Substitutions in a minibinder designed against GlnR

A methionine on one of the target's helices lay amid the surface covered by the starting design, a 72-residue minibinder. The target was GlnR, a helix-turn-helix transcriptional regulator from Bacillaceae. All structures and binding outcomes described here were computed, and none came from an assay.

Target sequence: MKSDIPRKQACFPIRVVMDMTSLSARQIRYYEEQGLIKPSRNEGNQRMFSLDDIEKFIEIKSLIKQGVNIAGVKAIFAARQEEEMNHKDY

Starting binder sequence: SEEEEELYSLPGYKMSPAMKKHIRKAKKLAKRFDKAGPDKEKVERKLLKAIRKANPAALEFKAEQKAEEEAQ

Structure prediction before any mutation:
Amino acid sequence: MKSDIPRKQACFPIRVVMDMTSLSARQIRYYEEQGLIKPSRNEGNQRMFSLDDIEKFIEIKSLIKQGVNIAGVKAIFAARQEEEMNHKDY
Amino acid sequence: SEEEEELYSLPGYKMSPAMKKHIRKAKKLAKRFDKAGPDKEKVERKLLKAIRKANPAALEFKAEQKAEEEAQ
Repeated sequence: MKSDIPRKQACFPIRVVMDMTSLSARQIRYYEEQGLIKPSRNEGNQRMFSLDDIEKFIEIKSLIKQGVNIAGVKAIFAARQEEEMNHKDY
Repeated sequence: SEEEEELYSLPGYKMSPAMKKHIRKAKKLAKRFDKAGPDKEKVERKLLKAIRKANPAALEFKAEQKAEEEAQ
């Protein structure tokens, strides 16, 4: 079993994510609205985030600190998705 | 504190003491990352490491293994 298996498991509530990323709830909702993060919902309709989501938040912060605007962040994430599709066999 | 217990004891989700420790470490590093200038890459790597160590499955497995060994 690889160390990254629970990376996609949505087990962190928004308050923990705010602590681990130093983001406000408004910032987290903004990135969700931009399509950069897609959290799951539990039975109580609360946002639940994975470790993969938390790492993405850190990457977003890092890109912004480098001077990349939100449109540039979207383009970078979109390019990664397109690159993944190109690695598939016929 | 009572607020921390509520946050970390949400229904259907429990955190071990070790997991809570790594989350607190990540919290401190995240604030350092906000203020980081030339050392931001180093702080980012430490932050990601702390986040990865807060892995519920890996931490829960280690705690279960230790308890089993002490029971012998």

Each variant was made from, and compared with, the best design so far, termed the reference. Substitutions were always in the binder.

(1) Met19Arg and Ala57Val were introduced together. Met19, in helix 2, had rested against target Phe12, while Ala57, in helix 3, had no consistent contact. The predicted effect on binding was strongly negative, and the starting design remained the reference. No reliable complex was obtained. A charge in place of a nonpolar contact, or a branched side chain less suited to a helix, could have been responsible.

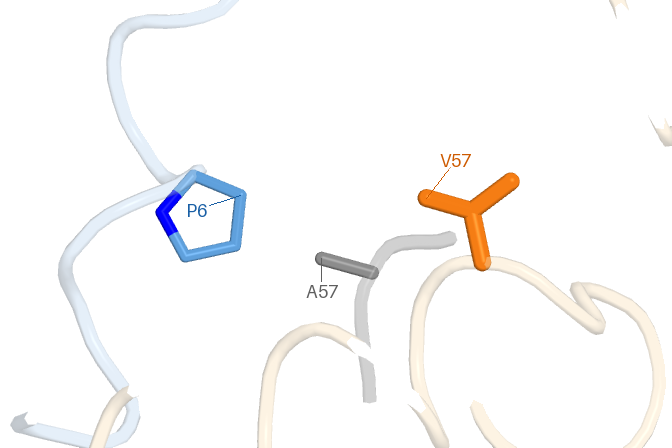
Ala57Val and target Pro6, with the old side chain in gray, the new one in orange and the target in blue. These views use one predicted model apiece and draw its polar contacts as dashes; the text counts only contacts that most of the models share.

(2) Asn55His and Lys62Gln both altered helix 3. Asn55 had touched target Leu51, and Lys62 had lacked a steady partner. The models suggested that this variant might well bind more tightly, and it became the reference. His55 kept Leu51 and also reached target Pro6 and Phe12. Gln62 hydrogen-bonded to target Gln9 and the Ala10 backbone and lay against Cys11. Broader engagement of the target's N-terminal loop probably helped, although the two contributions could not be separated.

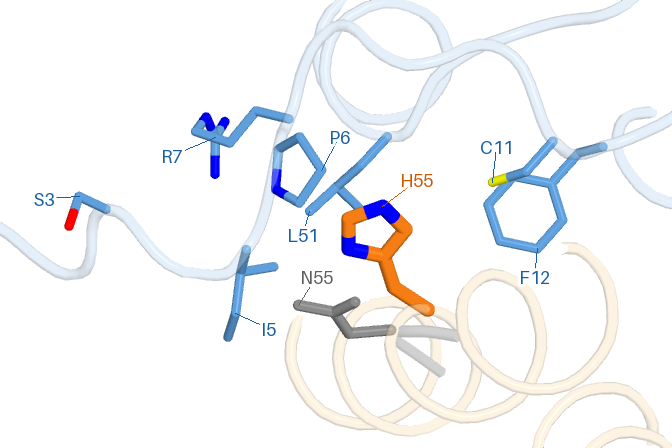
Asn55His with target Pro6, Cys11, Phe12 and Leu51.

(3) Ala54Lys was paired with Leu59Val, again in helix 3. Ala54 had grazed target Phe12 and Met20, and Leu59 had packed against Pro6, Gln9 and Cys11. Incorporating the pair was predicted to reduce affinity sharply, and it was discarded. The binder could not be placed with confidence. Lysine may have been too long and polar for that nonpolar spot, or valine too short to reach the loop.

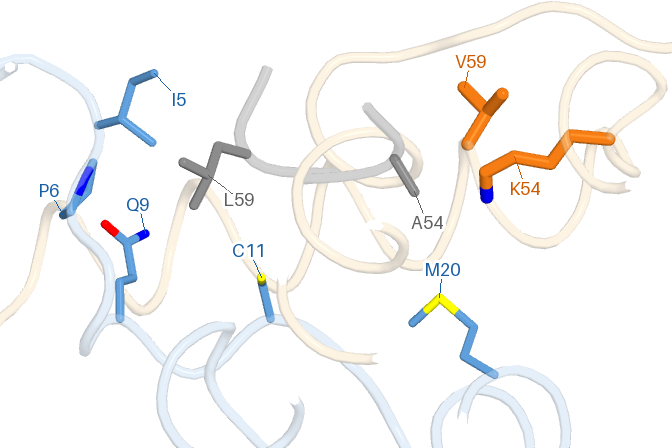
Leu59Val and Ala54Lys with target Pro6, Gln9, Cys11 and Met20.

(4) Tyr13Val and Leu48Trp came next. Tyr13, in a binder loop, had hydrogen-bonded to the target's Cys11 backbone and touched Pro13; Leu48, in helix 3, had lain against target Glu55 and Ile58. With these substitutions, modelled binding would probably be compromised, so the reference stood. Val13 had no lasting contact. Trp48 added target Leu51, but binder Arg52 lost that residue and its salt bridge to Glu55. Either the missing tyrosine or crowding by the indole could explain the decline.

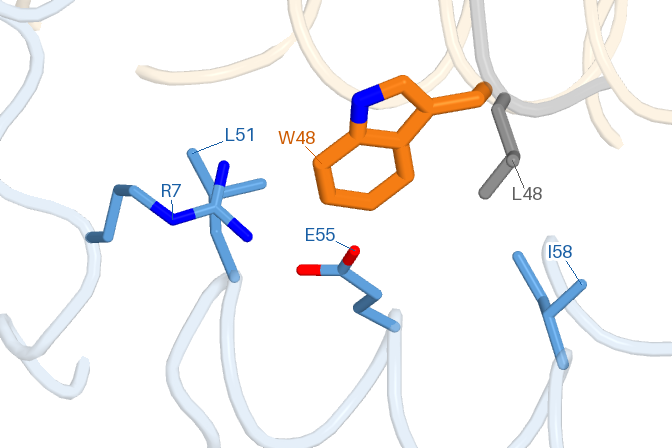
Leu48Trp with target Leu51, Glu55 and Ile58.

(5) Ala26Ile was combined with Arg52His. Ala26, in helix 2, had contacted target Met20. Arg52 had touched target Leu51 and formed a salt bridge with Glu55, while sitting near the like charge of Arg7. Predicted binding was on par with the reference, which was retained. Ile26 still met Met20, and His52 kept Leu51 and hydrogen-bonded to Glu55. Relief of the repulsion may have offset the lost salt bridge.

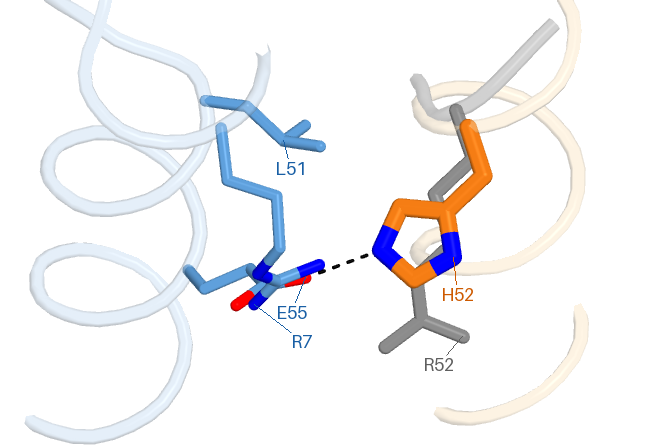
Arg52His with target Arg7, Leu51 and Glu55.

(6) Leu10Pro changed a loop residue that had rested on target Pro13. With proline swapped in, the binder was expected to bind much like the reference, and the substitution was set aside. Pro10 touched both Pro13 and target Gln46, while contacts between helix 3 and the target's N-terminal loop were reshuffled. Gains and losses apparently balanced.

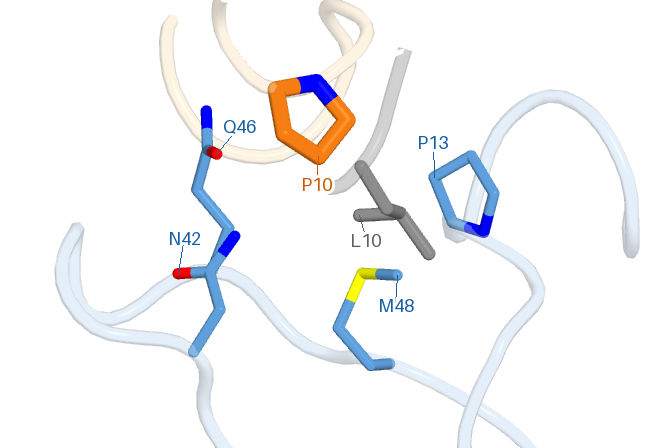
Leu10Pro with target Pro13, Asn42, Gln46 and Met48.

(7) Glu44Leu and Ala58Leu were both made in helix 3. Glu44 had lain against target Ile58, and Ala58 against Cys11 and Phe12. The computed effect on binding was strongly negative, and neither was kept. Leu44 still met Ile58, but Leu58 touched target Ile5 in place of its former partners. Binder Leu59 lost target Pro6, and Gln62 lost its hydrogen bond to Gln9. Extra bulk at position 58 may have disturbed the fit against the loop, although Leu44 could also have contributed.

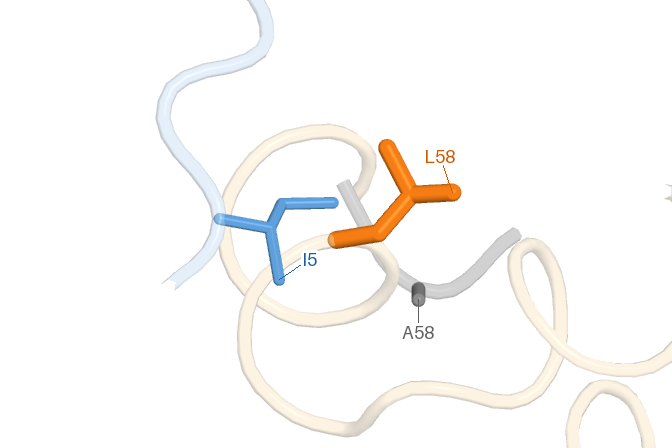
Ala58Leu with target Ile5.

(8) Lys40Ala shortened a helix 3 side chain that had packed against target Lys65. Taken alone, it gave a variant predicted to bind about as tightly as the reference, which stayed in place. Ala40 only brushed Lys65, and no other contacts changed. The pairing of two lysines had presumably contributed little.

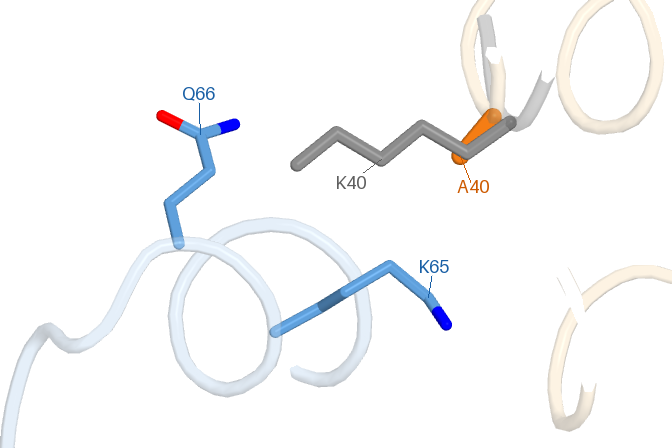
Lys40Ala with target Lys65 and Gln66.

(9) Leu48Phe replaced the helix 3 leucine lying against target Glu55 and Ile58. Incorporating it was predicted to reduce affinity, and leucine was retained. Phe48 had the same partners, but binder Ile51 no longer reached target Ile58. A flat, rigid ring probably fitted this helical surface less well than leucine, consistent with the tryptophan in variant 4.

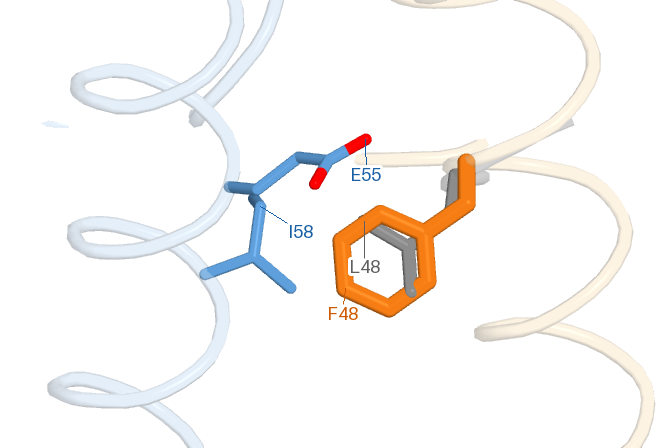
Leu48Phe with target Glu55 and Ile58.

(10) Ser9Leu was introduced alongside Leu10Pro in the loop after helix 1. Ser9 had made no steady contact, and Leu10 had touched target Pro13. The models indicated that binding would probably be improved, and the variant became the reference. Leu9 packed against target Arg15, and Pro10 against Pro13 and Gln46. Helix 1 also engaged: Glu2 formed salt bridges with target Arg29 and Arg47, and Glu5 touched Ile14. Since Leu10Pro alone had been neutral, the gain probably came from Leu9, by itself or aided by the proline. Leucine would suit the nonpolar stem of an arginine.

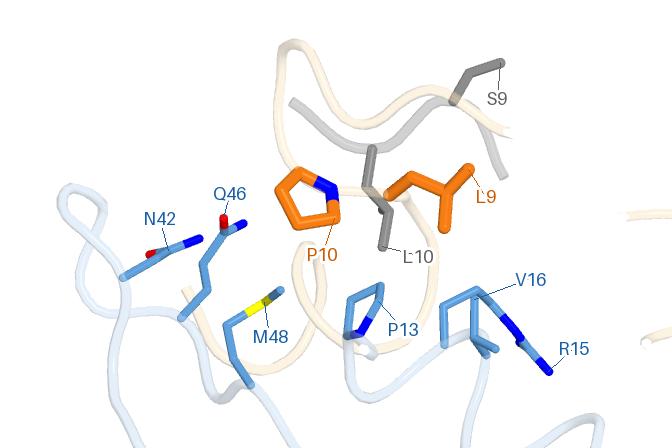
Ser9Leu and Leu10Pro with target Pro13, Arg15 and Gln46.

(11) Leu7Lys and Leu47Asp exchanged two leucines for charged residues. Leu7, in helix 1, had skimmed target Arg15, and Leu47, in helix 3, had packed against Ile58. Predicted binding was far weaker than that of the reference, and the pair was dropped. No dependable binding arrangement emerged. A carboxylate against an isoleucine would be costly to desolvate, and Lys7 might also have been repelled by Arg15.

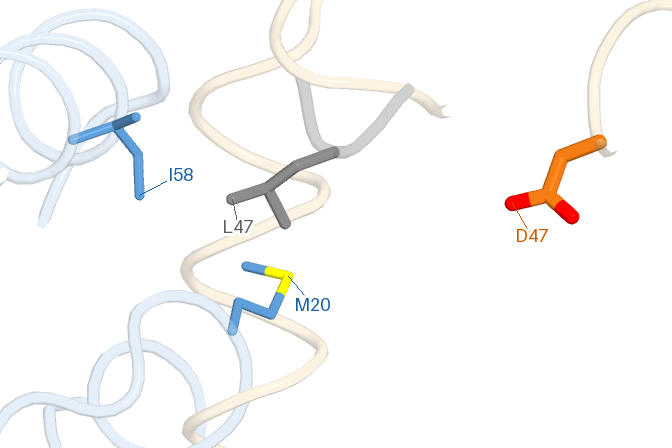
Leu47Asp with target Met20 and Ile58.

(12) Pro10Asp and Tyr13Phe altered the loop after helix 1. Pro10 had contacted target Pro13 and Gln46; Tyr13 had touched Pro13 and Met48 and hydrogen-bonded to the Cys11 backbone. Swapping both in gave a weaker predicted binder, so the reference was unchanged. Asp10 hardly reached its partners. Phe13 packed against target Pro13 and Val16 but, lacking a hydroxyl, made no hydrogen bond. That bond had also vanished in variant 4, suggesting that it mattered, although neither variant isolated it.

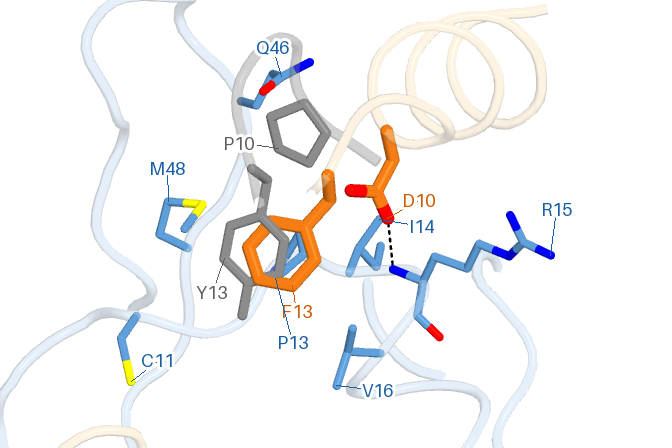
Tyr13Phe and Pro10Asp with target Cys11, Pro13, Val16 and Gln46.

(13) Pro56Val removed a proline from helix 3 that, in the current reference, lay against target Cys11 and Phe12. The predicted effect on binding was positive, and the substitution was carried forward. Val56 packed against target Ile5, while binder His55 gained Gln9 and Ala58 regained Cys11. A few contacts were lost, including binder Met19 with target Phe12. Valine offered a nonpolar partner for Ile5 and restored a backbone amide, which may have let the helix settle better against the loop.

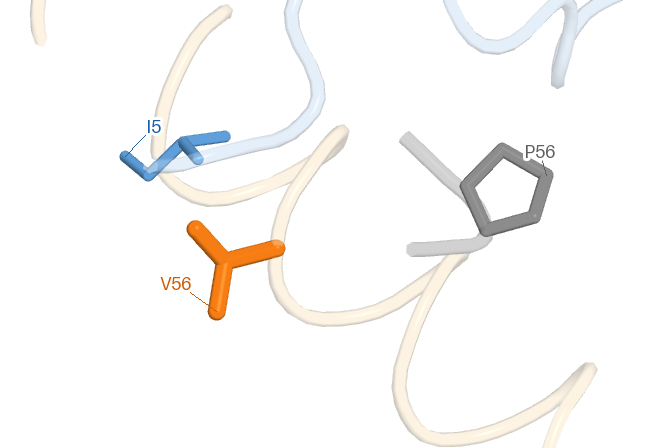
Pro56Val with target Ile5.

(14) Glu2Leu and Glu6Arg removed two acidic residues from helix 1. Both had formed salt bridges with target Arg29, and Glu2 also with Arg47. Glu6 had additionally touched Met18 and Ala25 and made a backbone hydrogen bond with Arg15. The models suggested that the variant might well bind as tightly as the reference, and it was not adopted. Leu2 packed against Ala25 and Arg29, and Arg6 preserved the packing and backbone bond. The salt bridges, perhaps weakened by solvent exposure, appeared replaceable.

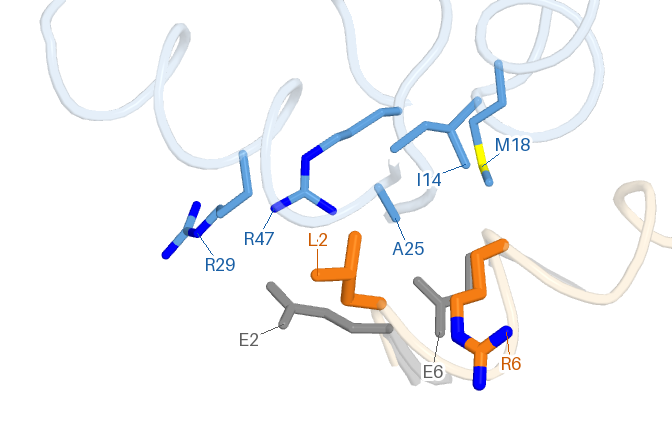
Glu6Arg and Glu2Leu with target Met18, Ala25, Arg29 and Arg47.

(15) Leu7Tyr was paired with Ile51Gln. Leu7 had made slight contact with target Arg15, and Ile51, in helix 3, had packed against Met20, Ile54 and Ile58. Incorporating both was not expected to alter affinity appreciably, and the reference was kept. Tyr7 remained marginal. Gln51 lost Ile58 but still touched Met20 and Ile54 and hydrogen-bonded to the Met20 backbone. That bond may have compensated for placing an amide in nonpolar surroundings.

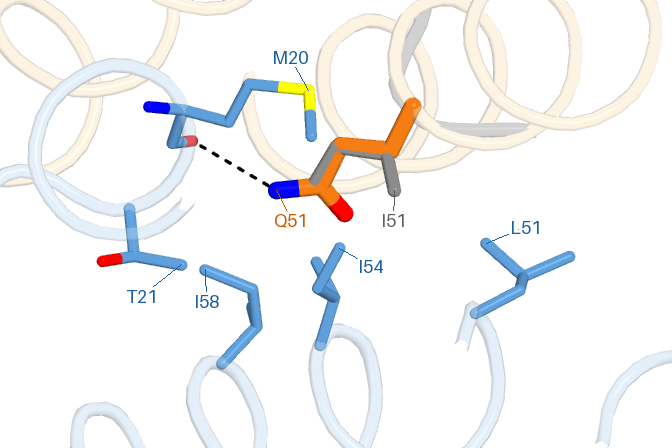
Ile51Gln with target Met20, Ile54 and Ile58.

(16) Leu9Pro and Leu48Gln replaced the loop leucine on target Arg15 and the helix 3 leucine on Glu55 and Ile58. With both made, predicted binding would probably be compromised, and neither was retained. Pro9 had no persistent contact, Gln48 kept only Ile58, and binder Glu2 lost its salt bridges. Reduced nonpolar packing at either position was a plausible cause, in line with variants 9 and 10.

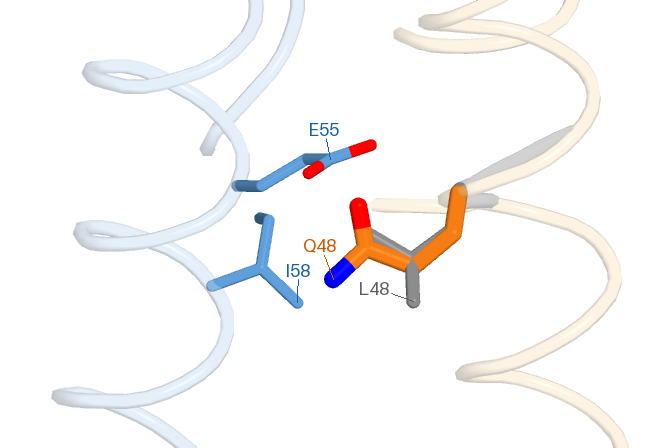
Leu48Gln with target Glu55 and Ile58.

The best design overall was variant 13, carrying Ser9Leu, Leu10Pro, Asn55His, Pro56Val and Lys62Gln. Its interface was modelled with confidence, and its predicted binding was far better than that of the starting design.

Final binder sequence: SEEEEELYLPPGYKMSPAMKKHIRKAKKLAKRFDKAGPDKEKVERKLLKAIRKAHVAALEFQAEQKAEEEAQ

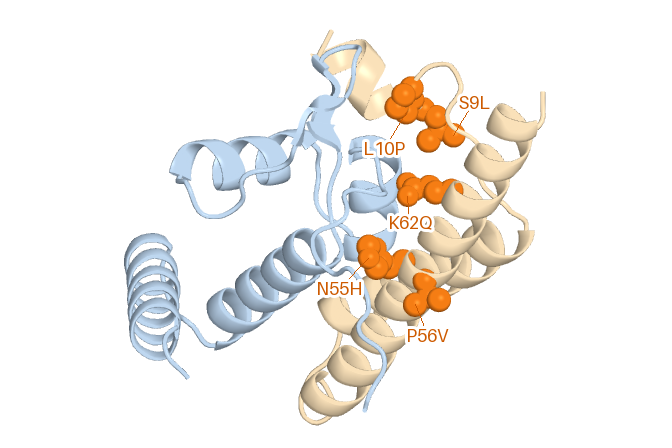
The final complex, with the target in pale blue, the binder in pale orange and side chains that differ from the start as orange spheres.

The predictions favored nonpolar coverage of target Val16, Met20, Ile54 and Ile58, supplied by binder Ile23, Ala26, Leu47, Leu48 and Ile51. Leucine was preferred at position 48, whereas position 26 accepted isoleucine and position 51 glutamine. Beside this patch, binder Phe33 and Asp34 engaged target Lys61 and Lys65, although neither was varied.

Against the target's N-terminal loop, the models favored histidine at binder position 55 (introduced with Gln62), valine at 56, a small residue at 58 and leucine at 59. In the binder's own loop, they favored Leu9, with Pro10 beside it, against target Arg15, and Tyr13 for its hydrogen bond to the Cys11 backbone. The charges at binder positions 2, 6, 40 and 52 appeared dispensable. Changes to avoid were an aromatic ring at 48 and, with less certainty because they were tested only in pairs, charges at 19, 47 or 54, bulk at 58, shorter side chains at 9 or 59, and loss of the Tyr13 hydroxyl.